Mutations in a nanobody designed against a Rhizobium winged helix-turn-helix regulator

The target is a winged helix-turn-helix transcriptional regulator from Rhizobium, or possibly one domain of it. The site is a mostly helical surface with both nonpolar and charged side chains.

Target sequence: MQRAAAAQSDFLGIMANRHRLHILFLLLESEHSVRDLMRELNETPVGVSRHLTILRDNNIVRSRRCGKNVRYSLTCPNTVQMVKAIAEICCQRDKEVEEE

Starting nanobody (VHH) sequence: QVQLQESGGGLVQPGGSLRLSCAASGLISSILIMSWYRQAPGKERELVATTLHPGGSTQYADSVKGRFTISRDNAKNTVSLQMNSLKPEDTAVYYCNLKMLRRGELYSYWGQGTQVTVSS

Here is the predicted structure of the unmutated complex.
């Protein structure tokens, strides 16, 4: 059963884009709508939607309808753990200061 | 406790420059995202600039592109916003926002705000 290794390889390739990585880090904090992401990234609706479509088509994010808006979140614990691991690597030096 | 203190605001003539600083104090965890927002009276708070940890995406509001520059001084745990060619439309309270990663959770911290006024 090699699904985990193949999924991790696909996942890392998708996350190599800086805009998608930024979105994924925001989703660690909470669900976001397209409007939330536009405001936090200063991106167009089309630009944000394009990245979210890529992430959703690759099973990295899920959407749910909340009233008039669609909200996005990370799909599963493995995805969350991979995003967290990348964030930790980016911030390795600052983490040592925090724990003090 | 993380506490953020903005400074560098004030009154300036159109075309002038200001440099805002945001100093973080207390226990500082892994800072993942650094942003500046502003809020003019009667308007919603809006993003001015945002940047990921080093090597990441940096983005600016269209209204400030080419005029404002966000930067970080890791040695001093400060985030700065250089504001050039200021316009009356830039008048607002400016807020620093840091998003920090603690044990896999991302937390937002906000400063108290610093007033920037651009007028003749």
């Amino acid at each position: 059963m090699q699904r985990a290794a193949a999924a991790q390889s696909d996942f890392l390739g998708i996350m190599a884009n800086r805009h998608r990585l930024h979105i994924l880090f925001l989703l660690l904090e909470s669900e976001h709508s397209v409007r939330d992401l536009m405001r936090e990234l200063n991106e167009t609706p089309v630009g944000v939607s394009r990245h979210l479509t890529i992430l959703r088509d690759n099973n990295i994010v899920r959407s749910r309808r909340c009233g008039k808006n669609v909200r996005y979140s990370l799909t599963c614990p493995n995805t969350v753990q991979m995003v967290k691991a990348i964030a930790e690597i980016c911030c390795q030096r600052d983490k040592e200061v925090e724990e003090e | 406790q993380v506490q953020l203190q903005e400074s560098g605001g004030g009154l300036v003539q159109p075309g002038g420059s200001l440099r805002l600083s945001c100093a973080a104090s207390g226990l500082i965890s892994s800072i993942l995202i650094m942003s500046w927002y502003r809020q003019a009276p009667g308007k919603e708070r809006e993003l001015v600039a945002t940047t990921l940890h080093p090597g990441g995406s940096t983005q600016y509001a269209d209204s400030v592109k080419g005029r404002f520059t966000i930067s970080r001084d890791n040695a001093k745990n400060t985030v700065s916003l250089q504001m050039n060619s200021l316009k009356p439309e830039d008048t607002a309270v400016y807020y620093c926002n840091l998003k920090m990663l603690r044990r896999g959770e991302l937390y937002s911290y906000w400063g108290q705000g610093t007033q920037v006024t651009v007028s003749s």

Residues are numbered sequentially along each chain, not by an antibody scheme. In the starting design, binder Leu32 and Ile33 in CDR1 and Leu52 in CDR2 cover a patch formed by target His22, Phe25, Leu26, Ala87 and Cys91. Binder Lys99 in CDR3 forms salt bridges with target Glu29 and Glu40, and the framework adds contacts through Glu44, Leu47, Tyr60 and Arg72. All structures and binding effects described here are computed, not measured.

(1) Gly56→Glu, in CDR2, decreases predicted affinity relative to the starting design. The glycine only grazes target Arg18, and the variant cannot be placed on the target with confidence. Although glutamate could in principle pair with arginine, the loop may depend on the small size or backbone freedom of glycine. The mutation is dropped.

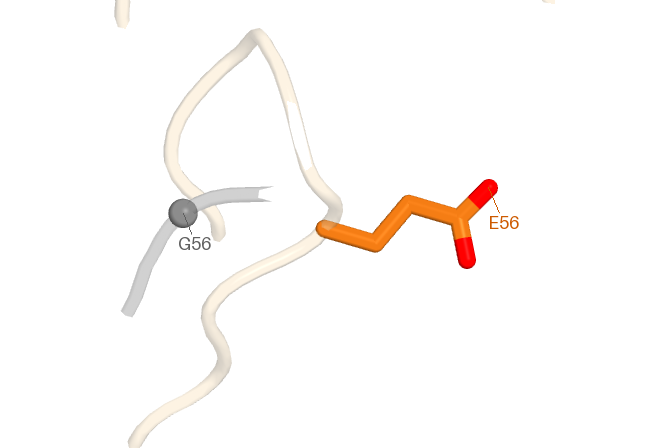
Gly56→Glu is overlaid on the earlier pose, with the old side chain gray and the new one orange; target residues, blue in other close-ups, are too distant to be drawn. In every panel, a dashed line is a polar contact in that particular model; a bond that most other predictions lack is treated as absent in the text.

(2) With Leu32→Phe, in CDR1, the nanobody is predicted to bind much more weakly. The leucine rests against target Phe25, Ala87 and Cys91, whereas the variant has no reliable pose. Both side chains are hydrophobic, so the likely problem is the fit of a larger, rigid ring. The starting design stands.

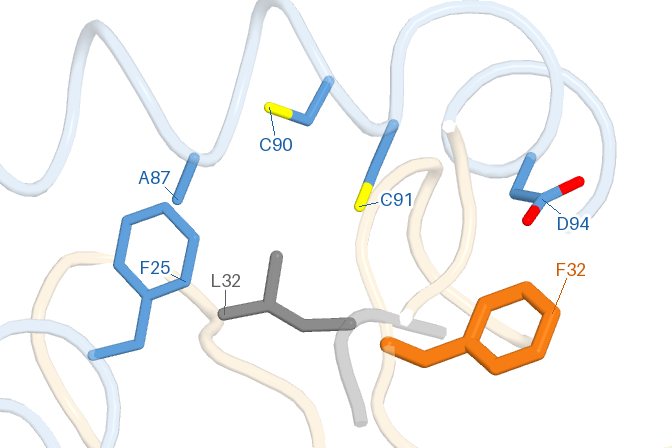
Leu32→Phe is overlaid on the earlier pose beside target Phe25, Ala87, Cys90, Cys91 and Asp94.

(3) For Gly104→Ser + Leu106→Phe, both in CDR3, predicted binding is stronger. Where the glycine scarcely reaches target Lys84 and Glu88, the serine makes a backbone-mediated hydrogen bond to the former and a hydrogen bond to the latter. The phenylalanine keeps the leucine's contact with target Glu29 and extends to target Leu28. Elsewhere, binder Tyr37 gains a hydrogen bond to target Glu40 and binder Pro54 settles against target Phe25 and Cys91, while binder Glu44, Leu47 and His53 lose interactions with target Arg35, Asn42 and Asp94, respectively. Added hydrogen bonding and broader nonpolar packing are both plausible causes, and they cannot be separated here. This variant becomes the best design so far.

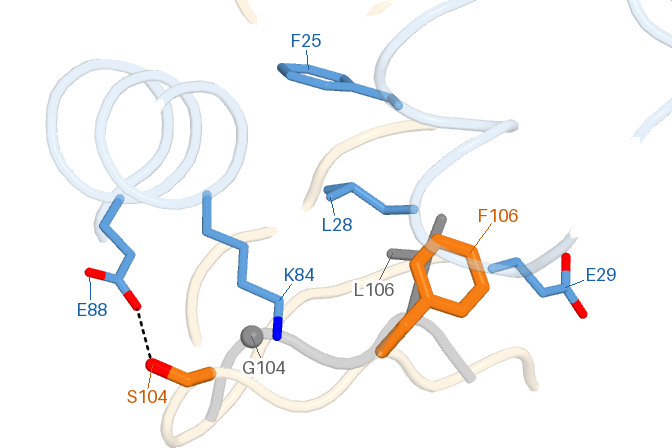
Gly104→Ser + Leu106→Phe is shown with target Phe25, Leu28, Glu29, Lys84 and Glu88.

(4) Pro54→Phe, in CDR2, is predicted to destabilize the complex severely. The proline lies against target Leu21, Phe25, Cys90 and Cys91, and no dependable pose emerges after the change. This nonpolar patch should suit phenylalanine chemically, so the loop, with its present sequence, may be unable to position the ring. Proline is retained.

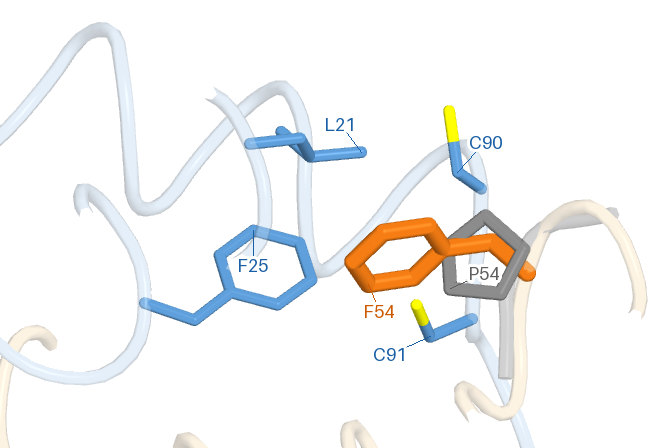
Pro54→Phe is overlaid on the earlier pose beside target Leu21, Phe25, Cys90 and Cys91.

(5) With Ile28→Thr, in CDR1, the modelled interaction gets weaker. Neither residue makes a steady contact with the target, but the pose shifts. Binder His53 and Arg72 engage target Asp94, and binder Ser57 hydrogen-bonds to target His22. In exchange, binder Tyr37 loses its bond to target Glu40, and binder Pro54 leaves target Phe25 and Cys91. The effect appears indirect, perhaps acting through the shape of CDR1, and the mutation is not kept.

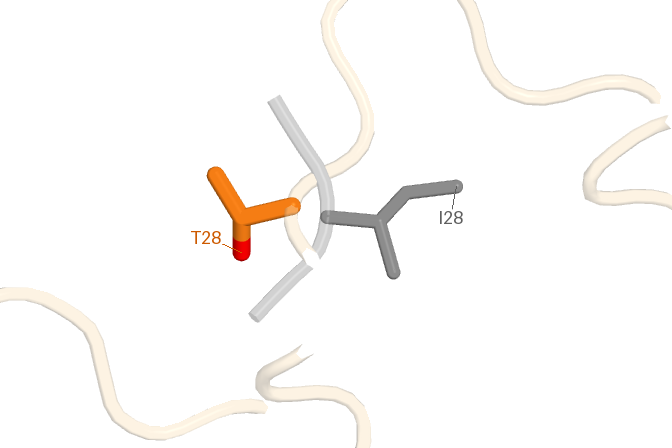
Ile28→Thr is shown with no target residue near enough to be drawn.

(6) Leu52→Ile, in CDR2, sharply decreases predicted affinity. The leucine sits among target Arg18, Leu21, His22 and Phe25, while the placement of the variant is uncertain. Because the two residues are isomers, the result suggests that this position is sensitive to side-chain shape. Leucine stays.

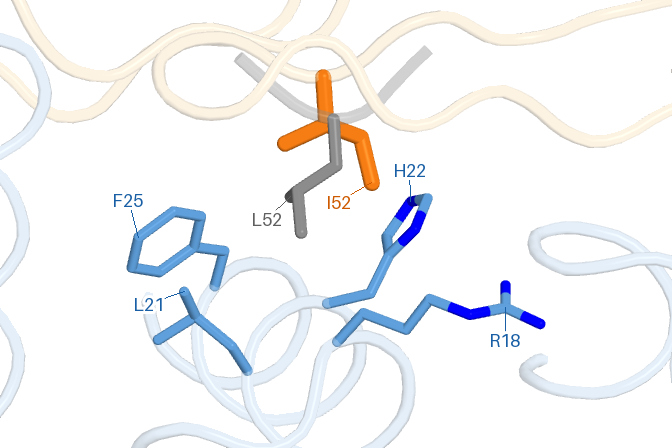
Leu52→Ile is overlaid on the earlier pose beside target Arg18, Leu21, His22 and Phe25.

(7) The CDR2 variant His53→Tyr is predicted to bind far more weakly than the best design so far. The histidine contacts target Cys91, and the model finds no convincing arrangement with tyrosine. The larger ring may be hard to accommodate in the loop as it stands. The variant is set aside.

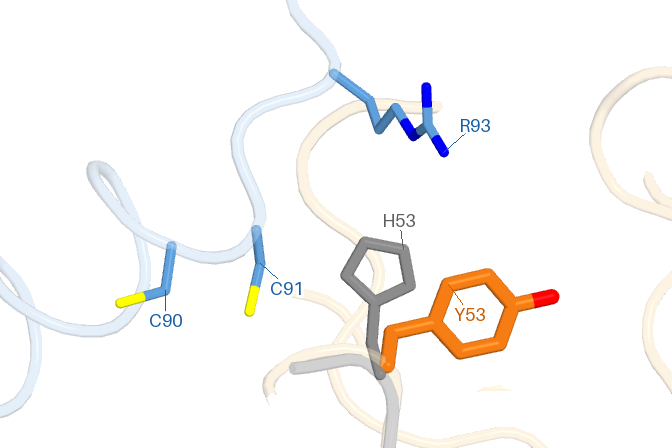
His53→Tyr is overlaid on the earlier pose beside target Cys90, Cys91 and Arg93.

(8) For Thr58→Leu + Gln59→Leu, at the end of CDR2, predicted binding is much weaker. The threonine has no lasting target contact, but the glutamine hydrogen-bonds to target His19, which a leucine side chain cannot do. That loss may contribute, although the variant has no reliable pose and neither mutation is tested alone. Both are discarded.

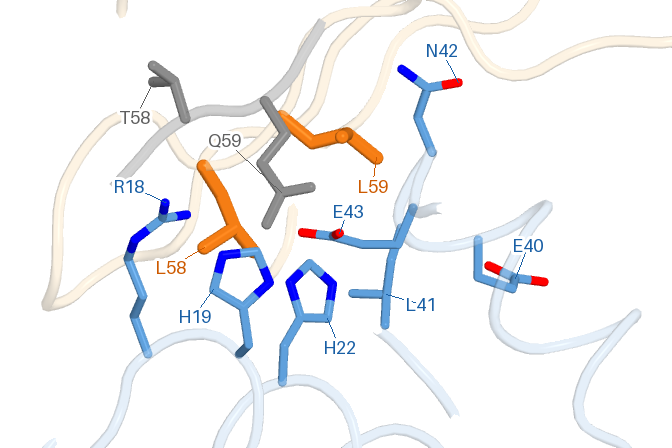
Thr58→Leu + Gln59→Leu is overlaid on the earlier pose beside target Arg18, His19, His22 and Glu40 through Glu43.

(9) Ser30→Arg + Leu52→Val, in CDR1 and CDR2, is predicted to destabilize the complex greatly. The serine touches target Cys91 and the leucine lies against the helix bearing target His22 and Phe25; the new contacts cannot be assigned with confidence. Valine branches next to the backbone like the isoleucine of variant 6, which could be enough to explain the result, but the arginine may also contribute. Neither is carried forward.

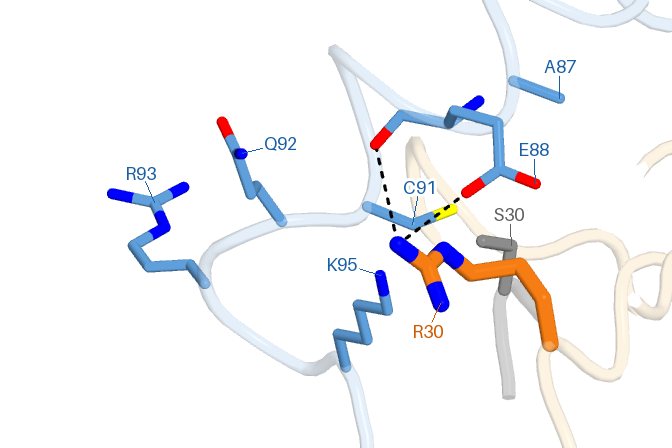
Ser30→Arg is shown with target Ala87, Glu88, Cys91, Gln92, Arg93 and Lys95.

(10) With Arg103→Pro, in CDR3, the modelled interaction gets far weaker. The arginine has no consistent target partner and the variant has no settled pose, so contacts do not explain the change. Proline may distort the loop that presents binder Ser104 and Phe106. Arginine is retained.

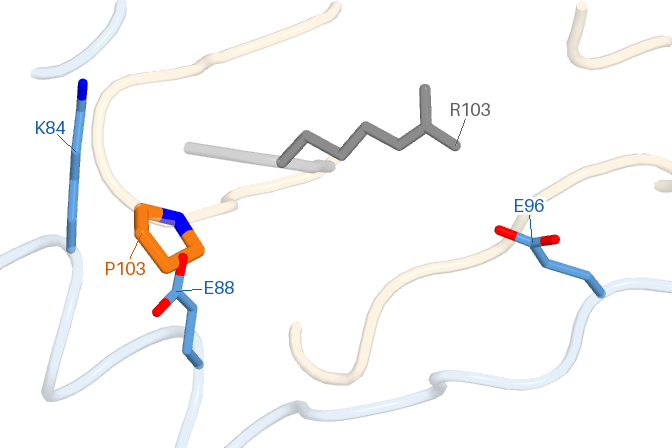
Arg103→Pro is overlaid on the earlier pose beside target Lys84, Glu88 and Glu96.

(11) Gly26→Lys, at the start of CDR1, causes a large decrease in predicted affinity. Contacts offer no explanation, since the glycine makes no steady contact with the target and the variant cannot be placed reliably. The loop may need a backbone conformation that favors glycine. The mutation is dropped.

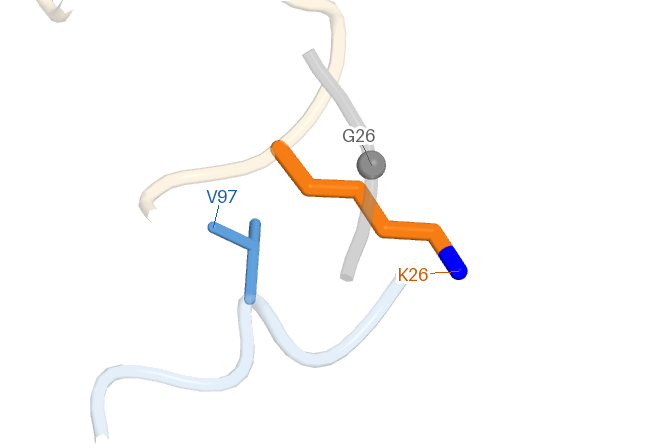
Gly26→Lys is overlaid on the earlier pose beside target Val97.

(12) The CDR1 variant Ile31→Phe + Leu32→Ile is predicted to bind much more weakly. Beforehand, binder Ile31 just brushes target Cys91 and binder Leu32 leans on target Phe25; afterwards, the pose is uncertain. Taken with variant 2, this is consistent with a need for leucine's shape at position 32, though added bulk at position 31 could also be responsible. The best design so far is unchanged.

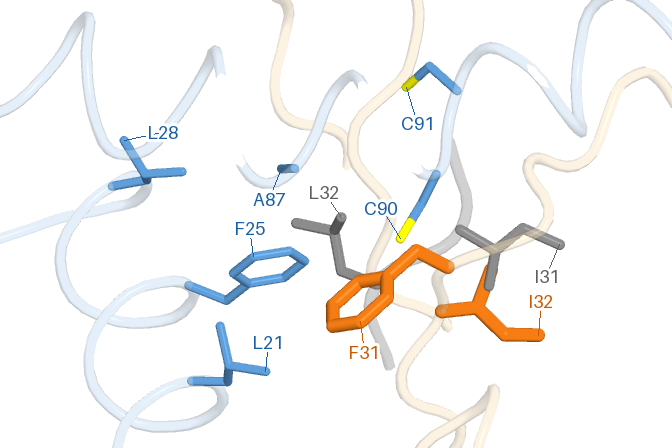
Ile31→Phe + Leu32→Ile is shown with target Leu21, Phe25, Leu28, Ala87, Cys90 and Cys91.

(13) His53→Tyr + Pro54→Phe, in CDR2, is predicted to stabilize the complex. The tyrosine lies against target Arg93, whereas the histidine touches target Cys91. The phenylalanine keeps the proline's contacts with target Leu21, Cys90 and Cys91, but not with target Phe25, which binder Ile33 now reaches. Binder Leu47 regains target Asn42 and binder Ser57 hydrogen-bonds to target His19, while the bond from binder Tyr37 to target Glu40 disappears. Each mutation alone greatly weakens predicted binding in the same background (variants 4 and 7), so the benefit belongs to the pair. Possibly the two changes together allow a loop arrangement that accommodates both rings. Both are carried forward.

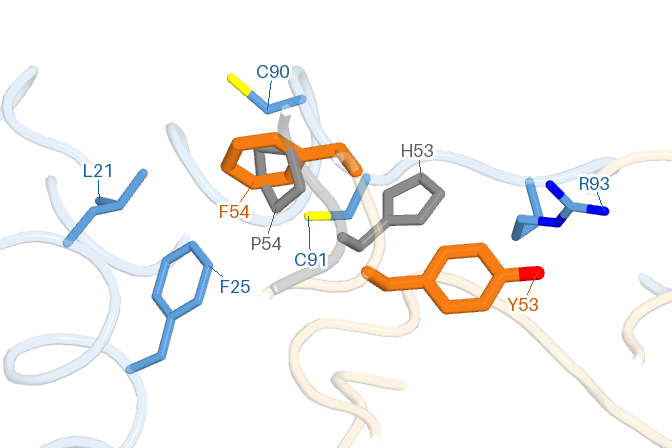
His53→Tyr + Pro54→Phe is shown with target Leu21, Phe25, Cys90, Cys91 and Arg93.

(14) With Ser29→Gln, in CDR1, predicted affinity increases. The serine only skims target Cys91, Gln92 and Arg93, whereas the glutamine forms a backbone-to-backbone hydrogen bond with target Arg93, which binder Ile28 now also contacts. Binder Gln59 gains a hydrogen bond to target His19, and binder Lys99 a salt bridge to target Glu40. Since the bond at position 29 uses main-chain atoms, the side chain probably helps indirectly, by adjusting how the loop sits. The mutation is kept.

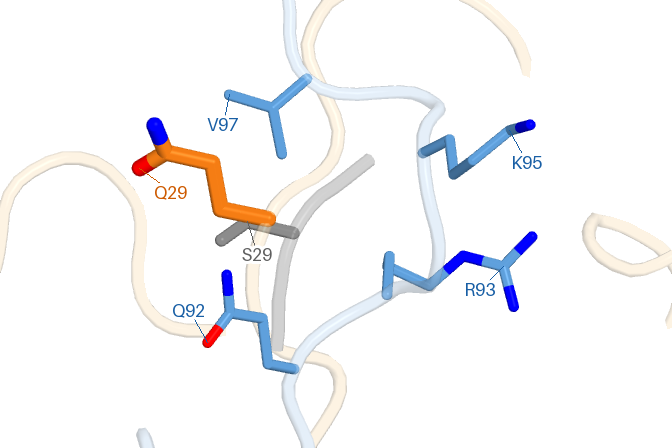
Ser29→Gln is shown with target Gln92, Arg93, Lys95 and Val97.

(15) Thr50→Ala, at the base of CDR2, makes predicted binding far weaker. The threonine sits against target His22, and the variant yields no trustworthy pose. Alanine lacks both the methyl and the hydroxyl branch, so it may leave a gap and deprive the histidine of a potential polar partner. Threonine stays.

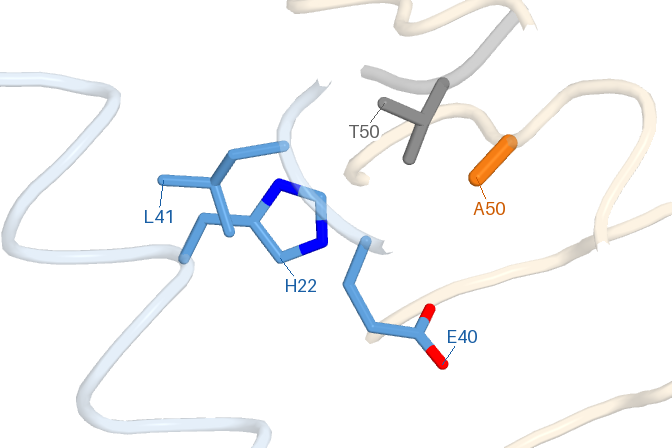
Thr50→Ala is shown with target His22, Glu40 and Leu41.

(16) With Leu52→Gly, in CDR2, the modelled interaction gets much weaker. The mutation removes the side chain that spans target Arg18, His22 and Phe25, and the complex is no longer well defined. Together with variants 6 and 9, this suggests that the position needs both the reach and the branching pattern of leucine, which is retained.

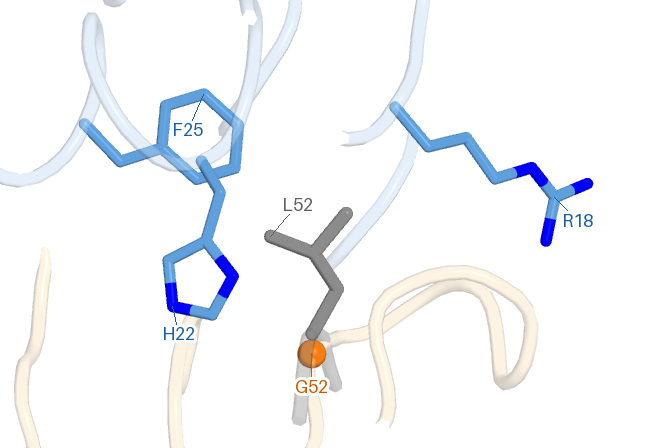
Leu52→Gly is overlaid on the earlier pose beside target Arg18, His22 and Phe25.

(17) The CDR1 variant Ser30→Asp is predicted to bind more tightly. The aspartate preserves the serine's contact with target Cys91 and adds a salt bridge to target Lys95, although it also lies near the like-charged target Glu88. Binder Thr50 gains a hydrogen bond to target His22, and target Asp94 gains packing from binder Phe54 and a salt bridge from binder Arg72. Binder Ile28 leaves target Arg93, and the main-chain bonds from binder Gln29 and Ile31 to target Arg93 and Cys91, respectively, are lost. The new interactions apparently outweigh these losses and the nearby repulsion. The mutation is kept.

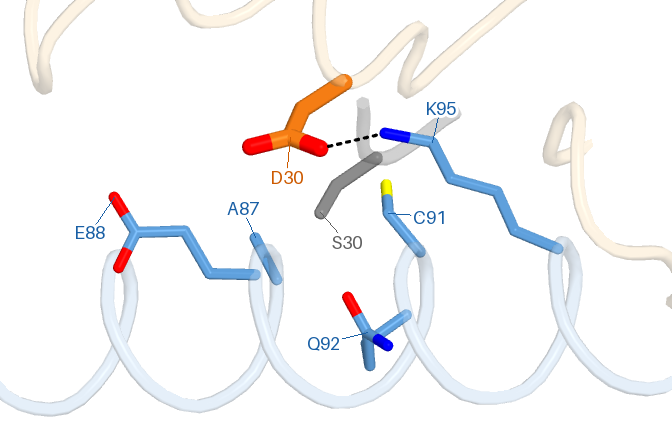
Ser30→Asp is shown with target Ala87, Glu88, Cys91, Gln92 and Lys95.

Variant 17 is the best design overall, carrying Ser29→Gln + Ser30→Asp + His53→Tyr + Pro54→Phe + Gly104→Ser + Leu106→Phe. It is predicted to bind far more tightly than the starting design, and its interface is modelled with confidence.

Final nanobody sequence: QVQLQESGGGLVQPGGSLRLSCAASGLIQDILIMSWYRQAPGKERELVATTLYFGGSTQYADSVKGRFTISRDNAKNTVSLQMNSLKPEDTAVYYCNLKMLRRSEFYSYWGQGTQVTVSS

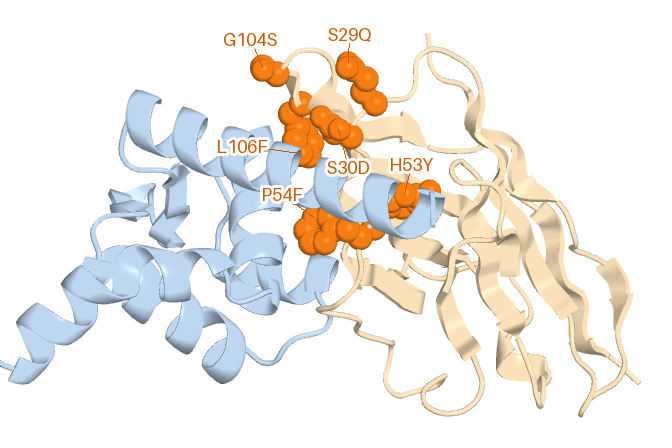
The whole final complex is shown with the target pale blue, the binder pale orange and the side chains that differ from the start as orange spheres.

Against this target, the predictions favor a closely fitted nonpolar core over target His22 and Phe25, supplied by binder Leu32, Ile33 and Leu52, with Thr50 offering both packing and a hydrogen bond. They favor aromatic residues at binder positions 53 and 54 when introduced together, with Phe54 finally resting on target Phe25, Cys90 and Asp94. Beside the core, the polar binder residues Ser57 and Gln59 hydrogen-bond to target His19, and framework Leu47 and Tyr60 meet the target around its Asn42.

At the rim, the favored design matches the local chemistry. Binder Asp30 pairs with target Lys95, binder Arg72 with target Asp94 and Glu98, and binder Lys99 with target Glu29, although only the first of these binder positions is varied. In CDR3, the predictions favor the combination of a small hydrogen-bonding residue at position 104, facing target Lys84 and Glu88, and an aromatic residue at 106, against target Leu28 and Glu29. Glutamine is preferred to serine at binder position 29, even though its backbone bond does not persist.

The predictions argue against reshaping the leucines at binder positions 32 and 52, trimming Thr50, making positions 58 and 59 both nonpolar, or introducing only one of Tyr53 and Phe54. They also disfavor the replacements tried at binder Gly26, Ile28, Gly56 and Arg103, where residues with little direct target contact may still hold the loops in shape.